Scientist: The target is a dinitrogenase iron-molybdenum cofactor biosynthesis domain-containing protein from a Candidatus Bathyarchaeota archaeon.

Target sequence: MKECLRFLIPTYKPGGLNAKIFPHWKDAPIFTEVCFNENGIREFDTFELKSDTLIIEIVKKRKVKGAIALSLSIRAIELLNKKGVTVFTGKVKTVQDAVQKYLRKELYIVKLVKISQVEAE

Starting minibinder: EREEEREVRELYRELEEEARREGRRGGGGSPEAHLVAMLIAGFAIESDGSPLRLEMDAESRRRLVEEAREIRADPELRREFVRAVAAMLD

Predicted starting complex, target first:
Amino acid sequence: MKECLRFLIPTYKPGGLNAKIFPHWKDAPIFTEVCFNENGIREFDTFELKSDTLIIEIVKKRKVKGAIALSLSIRAIELLNKKGVTVFTGKVKTVQDAVQKYLRKELYIVKLVKISQVEAE
Amino acid sequence: EREEEREVRELYRELEEEARREGRRGGGGSPEAHLVAMLIAGFAIESDGSPLRLEMDAESRRRLVEEAREIRADPELRREFVRAVAAMLD
Repeated sequence: MKECLRFLIPTYKPGGLNAKIFPHWKDAPIFTEVCFNENGIREFDTFELKSDTLIIEIVKKRKVKGAIALSLSIRAIELLNKKGVTVFTGKVKTVQDAVQKYLRKELYIVKLVKISQVEAE
Repeated sequence: EREEEREVRELYRELEEEARREGRRGGGGSPEAHLVAMLIAGFAIESDGSPLRLEMDAESRRRLVEEAREIRADPELRREFVRAVAAMLD
């Protein structure tokens, strides 16, 4: 199929392929969504996601499978994991750089595990 | 190996304590500091029963230990990482 994998990436304005990765997921001024395959990025779009509700809607409607970010709160990771989004982190500078590092398997997977510490609180 | 894990855990606890005491707001610190803070938190609390886990190979773990030692030794780096941890706790 002509399928491409959809990831969501927090960036500085204006977003897009050359946009720098914004350090904090929660405070990102804009998000860049990329659709890519083994040959590179096929298309992208940008969104101002001012609420968790909008993030959930984008993730479900567009079938986002991954997110690449430098830093996220535990709550943000929980939200994404619950919606089937795998969170990746690593040394990335731009959207294009992040996708390339994902394809080269140079990123770390960040996940939440349901453990007694979370339940106890 | 266990000693190195303890060093990273101790650094994280120190940074977290300072971050909570300061109550800092905003996105201070460099992009690199925020990434390393995320990695340290995942590494340091993995064995502590924290819900946060990072899948990291042995080479990456060794590099992180080296970075933790550098942060611990440099007061300016330490302050930058306190700010990065504070953002992560927010």

All structures and effects here come from computation, not from experiment.

The first variant changes the binder's H to F at position 34 and D to T at 48. What happens?

Colleague: H34, in the second helix, packs against target P23 and H24 and hydrogen-bonds to H24; loop residue D48 has no stable contact. The modelled interaction gets weaker, and no reliable pose emerges. Phenylalanine cannot make that hydrogen bond, though either substitution could be responsible.

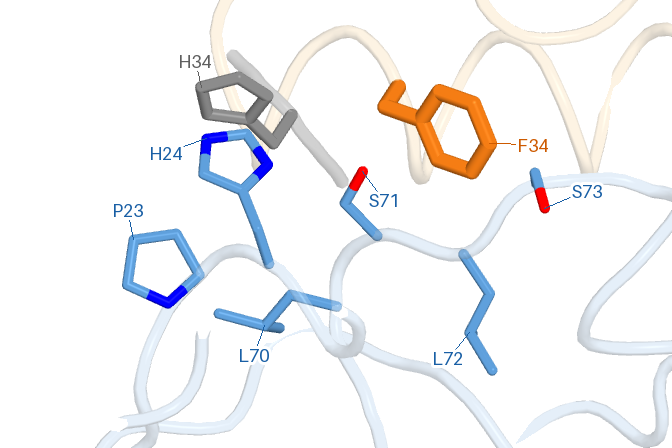
H34F near target P23, H24 and S71, with the old side chain gray, the new one orange and target residues blue. These views use one predicted model apiece and draw its polar contacts as dashes; only those that persist from model to model count as bonds in the text.

Scientist: And P to K at position 51?

Colleague: P51, in the binder's strand, touches target L112 and forms a backbone hydrogen bond with V113. Predicted affinity increases, making this the parent sequence. Lysine keeps the V113 bond, while binder E55 loses its backbone bond to target I109. These contacts don't explain the gain.

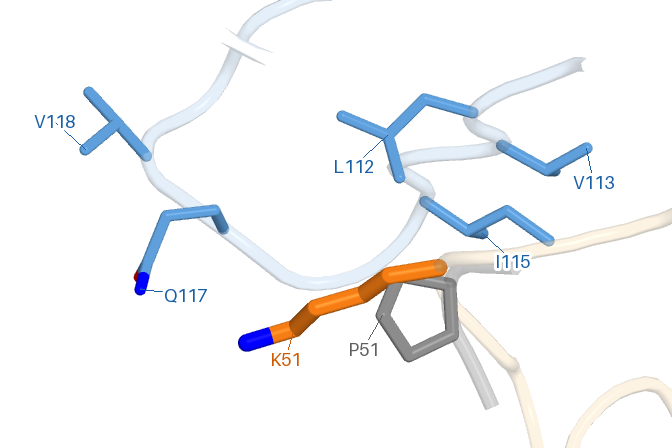
P51K beside target L112, V113 and I115.

Scientist: What about H to M at 34 with L to V at 35?

Colleague: H34 now rests on target P23 and S71, and L35 on T89, G90 and K91. Predicted affinity is essentially unchanged, so the parent stays. Methionine keeps histidine's partners and adds H24, while valine touches target L70 and G90. Both helix positions seem to allow some alternative nonpolar packing.

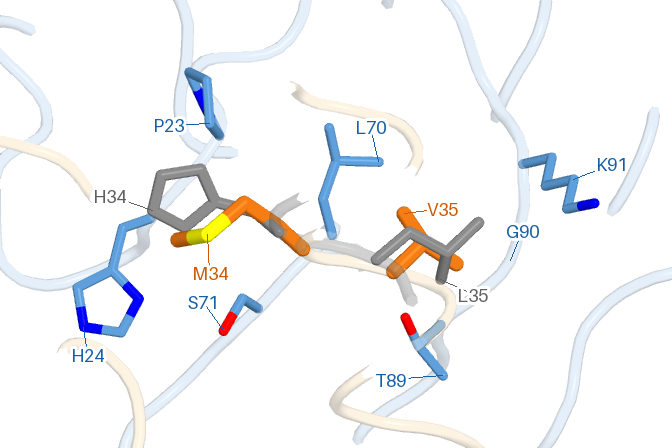
H34M and L35V with target P23, H24, S71, L70 and G90.

Scientist: R to Q at 24?

Colleague: R24, in a binder loop, forms a salt bridge with target D27. The modelled interaction holds about level, and the parent remains. Glutamine finds no lasting partner, suggesting the bridge contributes little.

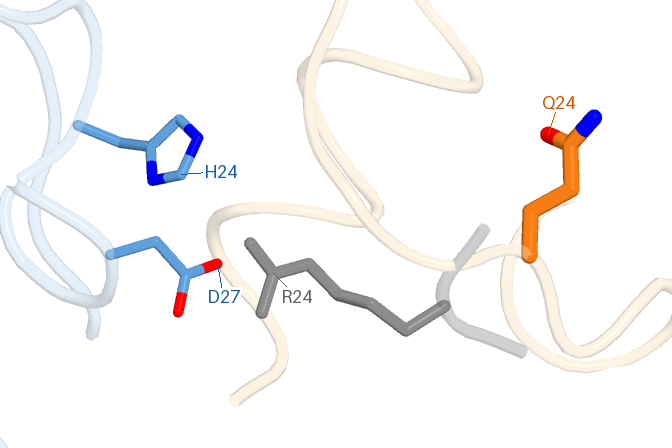
R24Q near target H24 and D27.

Scientist: L to P at 35?

Colleague: L35 lies against target T89 through K91. The variant is far less likely to bind, by the model, and has no dependable pose. Since valine was tolerated here, proline probably disrupts the helix.

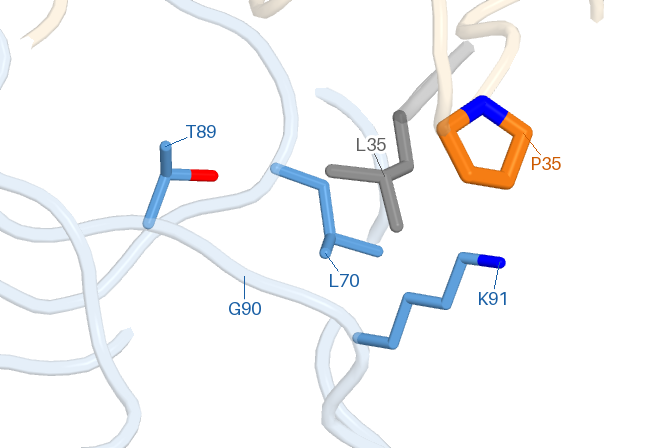
L35P facing target L70, T89, G90 and K91.

Scientist: E to P at 55, together with M to S at 88?

Colleague: E55, just past the strand, pairs its charge with target K111. M88, in the last helix, grazes target H24 and S71 through I74. Predicted affinity decreases sharply, leaving the pose uncertain. Proline removes a charge and a backbone NH, and serine removes nonpolar bulk; either could matter.

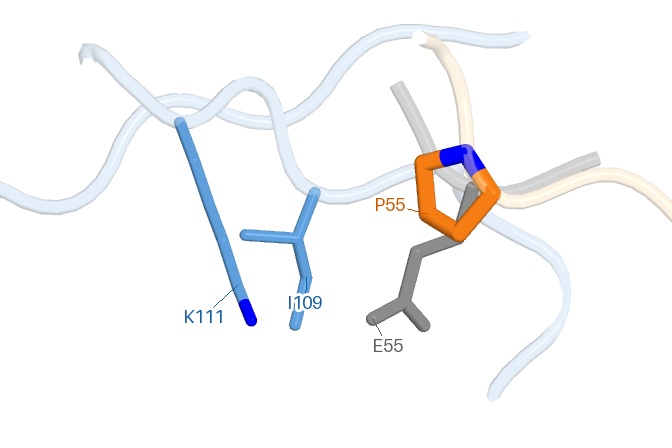
E55P, laid onto the earlier design's pose, beside target I109 and K111.

Scientist: H to Y at 34 and S to D at 50?

Colleague: H34 contacts target P23 and S71, while strand residue S50 only brushes V113. The modelled interaction weakens, with no trustworthy placement. A larger ring may fit poorly at 34, as with phenylalanine, but neither is tested alone.

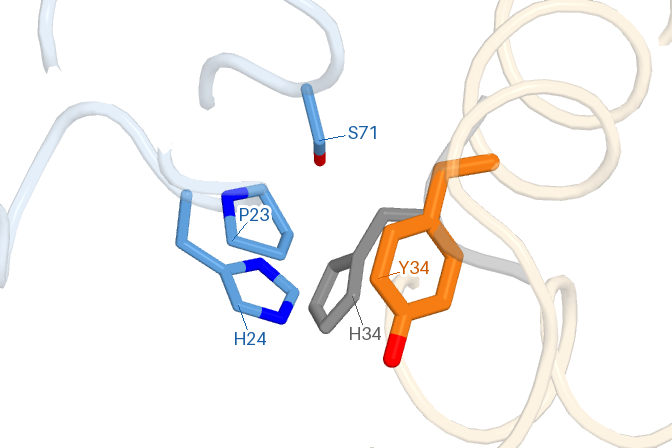
H34Y near target P23, H24 and S71.

Scientist: G to A at 27 with L to D at 52?

Colleague: Loop residue G27 has no regular partner, and L52, in the strand, packs against target V110. By the model, binding becomes much less likely, and the pose is unresolved. A charge against nonpolar surface is a plausible cause, though alanine could also constrain the loop.

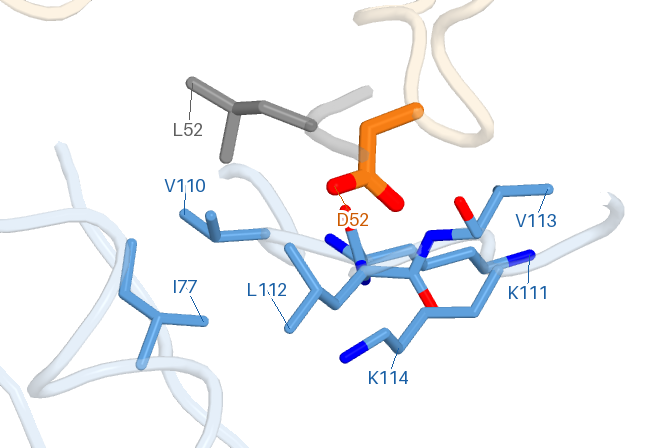
L52D, laid onto the earlier design's pose, near target I77, V110 and L112.

Scientist: M to F at 38 and F to A at 81?

Colleague: M38, in the second helix, touches target S71; F81, in the last helix, makes no consistent target contact. The modelled interaction gets much stronger, and both substitutions enter the parent sequence. F38 reaches target S71, L72, I77, T89 and V110, while A81 still has no steady partner. The ring probably fills a largely hydrophobic pocket, although its effect isn't isolated.

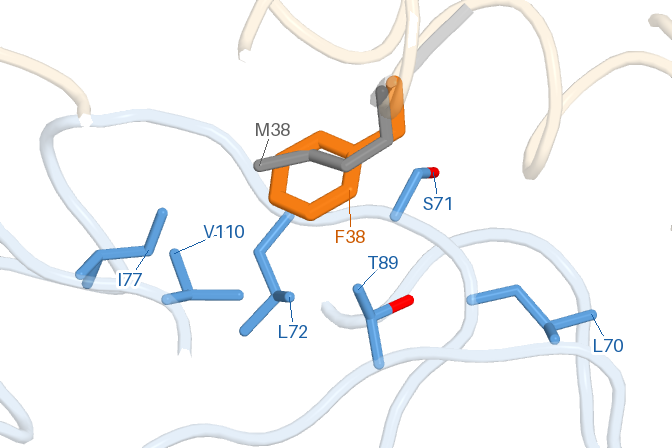
M38F among target S71, L72, I77, T89 and V110.

Scientist: P to K at 31 plus L to A at 52?

Colleague: P31, in the second helix, sits on target P23, and L52 lightly touches I77 and V110 through L112. Predicted affinity falls steeply. Lysine contacts target L70 instead, and alanine merely skims L112, V113 and I115. Lost bulk at 52 may contribute, as may lysine's shifted contact.

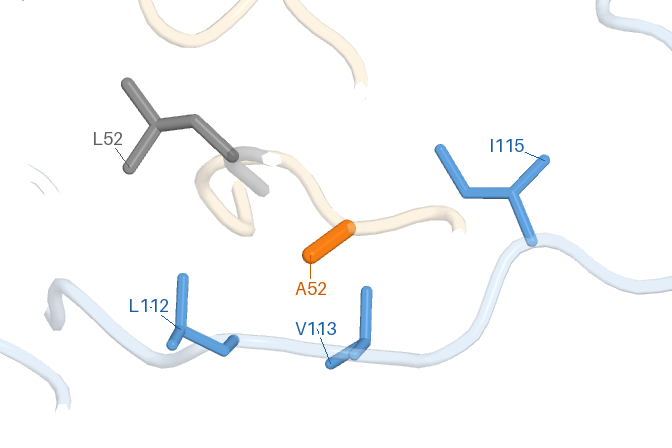
L52A near target L112, V113 and I115, with the old binder laid onto the new pose.

Scientist: M to P at 56?

Colleague: M56, in the loop after the strand, leans on target Y108. The modelled interaction gets far weaker. Proline still touches Y108, but binder L39 no longer does, so a stiffened loop may disturb the packing around that tyrosine.

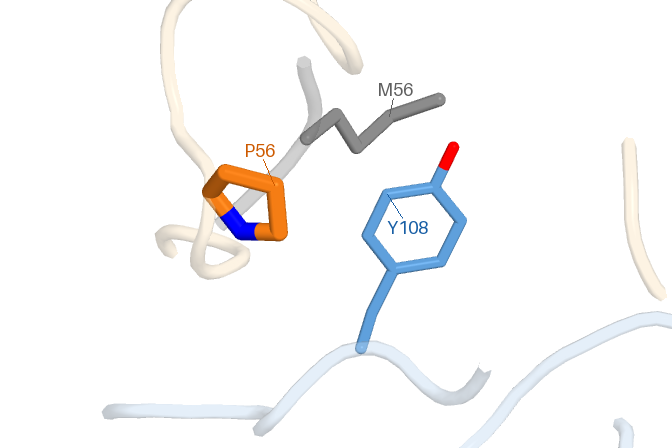
M56P beside target Y108.

Scientist: H to N at 34 and F to V at 38?

Colleague: H34 touches target P23 and hydrogen-bonds to S71, and F38 occupies the pocket around L72, I77 and V110. This variant is much less likely to bind, by the model, and lacks a convincing pose. Valine is probably too short for the pocket, though asparagine may share the blame.

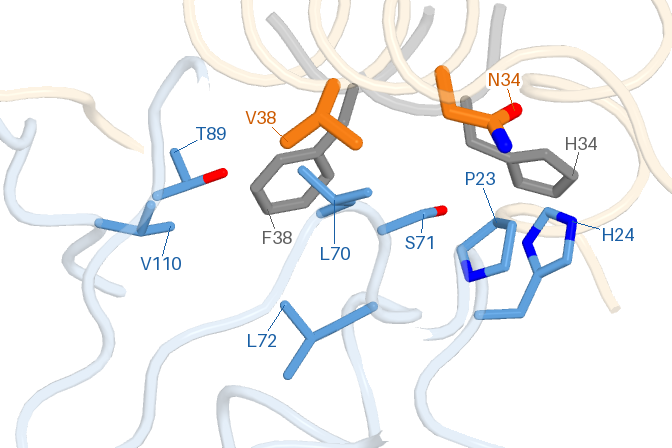
F38V and H34N near target P23, S71, L72, T89 and V110.

Scientist: K to Q at 51 with A to E at 87?

Colleague: In the current parent, K51 has a salt bridge to target E78 alongside its V113 backbone bond. A87, in the last helix, packs against target H24 and hydrogen-bonds to it through the backbone. Predicted affinity decreases greatly. Glutamine keeps only the V113 bond, and glutamate hardly reaches H24. Both losses plausibly count.

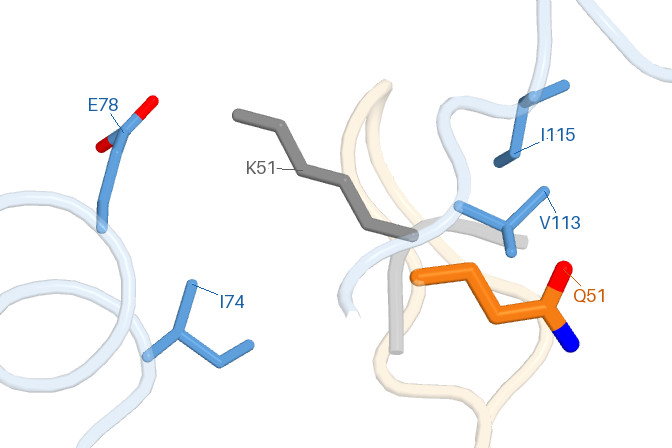
K51Q with target E78, V113 and I115.

Scientist: S to L at 60?

Colleague: S60, in the third helix, both touches and hydrogen-bonds to target Y108. The modelled interaction gets weaker. Leucine keeps contact but has no hydroxyl, and binder L39 and M56 both lose Y108. The small polar serine seems to leave them room.

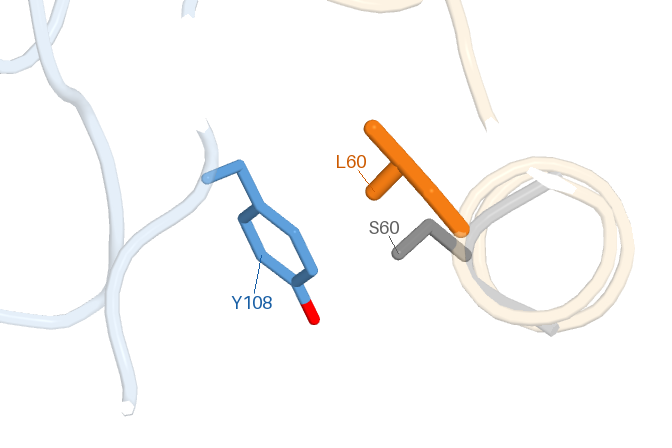
S60L against target Y108, with the old binder laid onto the new pose.

Scientist: I to M at 45?

Colleague: I45, in a binder loop, only just reaches target I74. Predicted affinity increases substantially, giving a new parent sequence. Methionine packs against I74, probably because its longer, flexible side chain closes the gap.

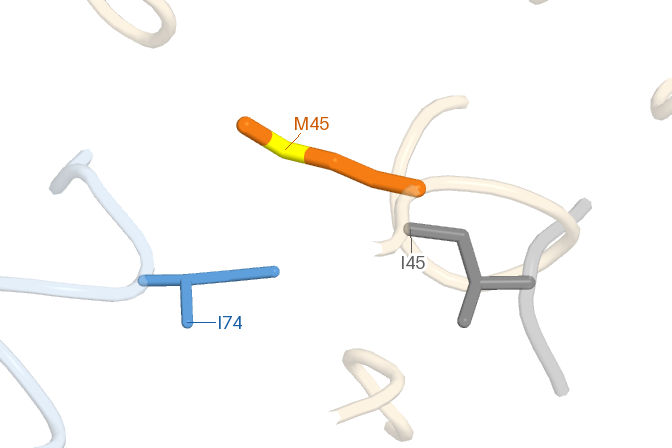
I45M beside target I74, with the old binder laid onto the new pose.

Scientist: L to V at 52, combined with S to L at 60?

Colleague: L52 now rests on target I74, and S60 still hydrogen-bonds to Y108. Binding is far less likely, by the model. Valine retains I74, but the Y108 hydrogen bond and the L39 and M56 packing disappear again. The drop exceeds that for S60L alone, hinting that shortening 52 also costs something, although the parent differs.

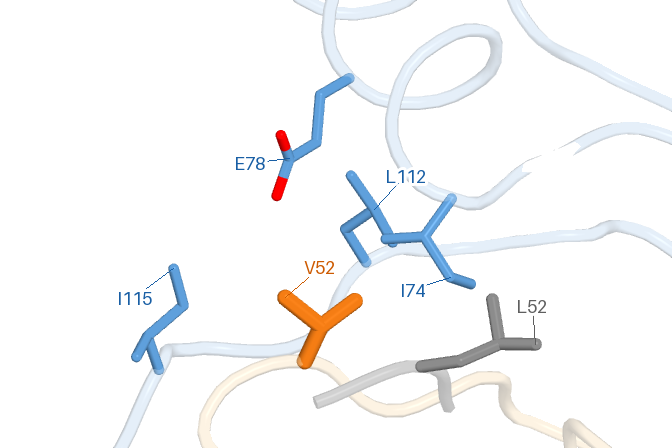
L52V near target I74, L112 and I115, with the old binder laid onto the new pose.

Scientist: P to G at 31 and L to I at 54?

Colleague: P31 contacts target P23, and strand residue L54 contacts V110. The modelled interaction gets stronger, so both are kept. Glycine only grazes target P23 and L70, while isoleucine spans Y108 and V110, and binder E55 regains its backbone bond to I109. Isoleucine's preference for strands may help, but the two effects can't be separated.

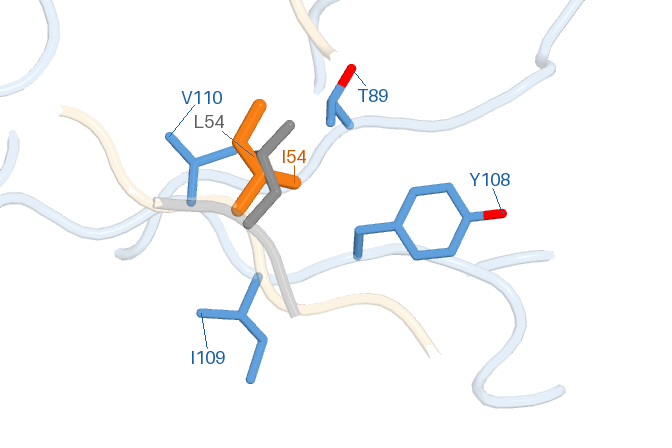
L54I with target Y108, I109 and V110.

Scientist: Which design comes out best?

Colleague: That last variant, carrying P31G, M38F, I45M, P51K, L54I and F81A. It has a confident modelled interface and is predicted to bind far more strongly than the starting design.

Final sequence: EREEEREVRELYRELEEEARREGRRGGGGSGEAHLVAFLIAGFAMESDGSKLRIEMDAESRRRLVEEAREIRADPELRREAVRAVAAMLD

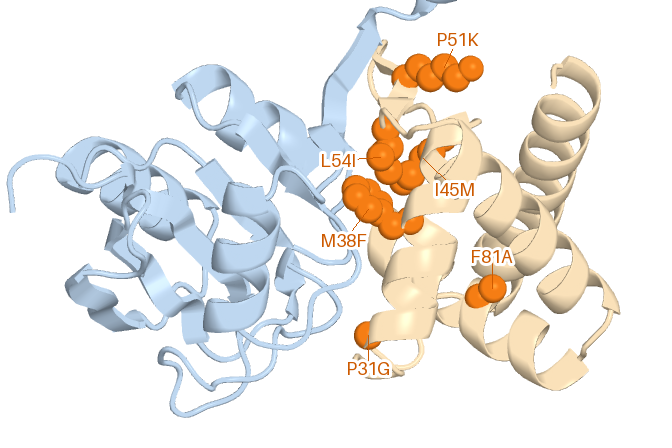
The final complex, target pale blue and binder pale orange, with side chains that differ from the start as orange spheres.

Scientist: So what does this target want from a binder?

Colleague: The predictions favor a binder strand whose backbone pairs with target I109, K111, V113 and I115, supported by nonpolar packing. That means phenylalanine at 38 for the pocket around target L72, I77 and V110, methionine at 45 and leucine at 52 against I74, and isoleucine at 54. Lysine suits 51. Target Y108 is best served by binder L39 and M56 with a small hydrogen-bonding serine at 60, while binder H34 and A87 cover the P23 and H24 loop.

They disfavor proline at 35 or 56 and leucine at 60. Less certainly, since these come from paired substitutions, they argue against proline at 55, larger rings at 34, valine at 38, a smaller or charged residue at 52, and glutamate at 87.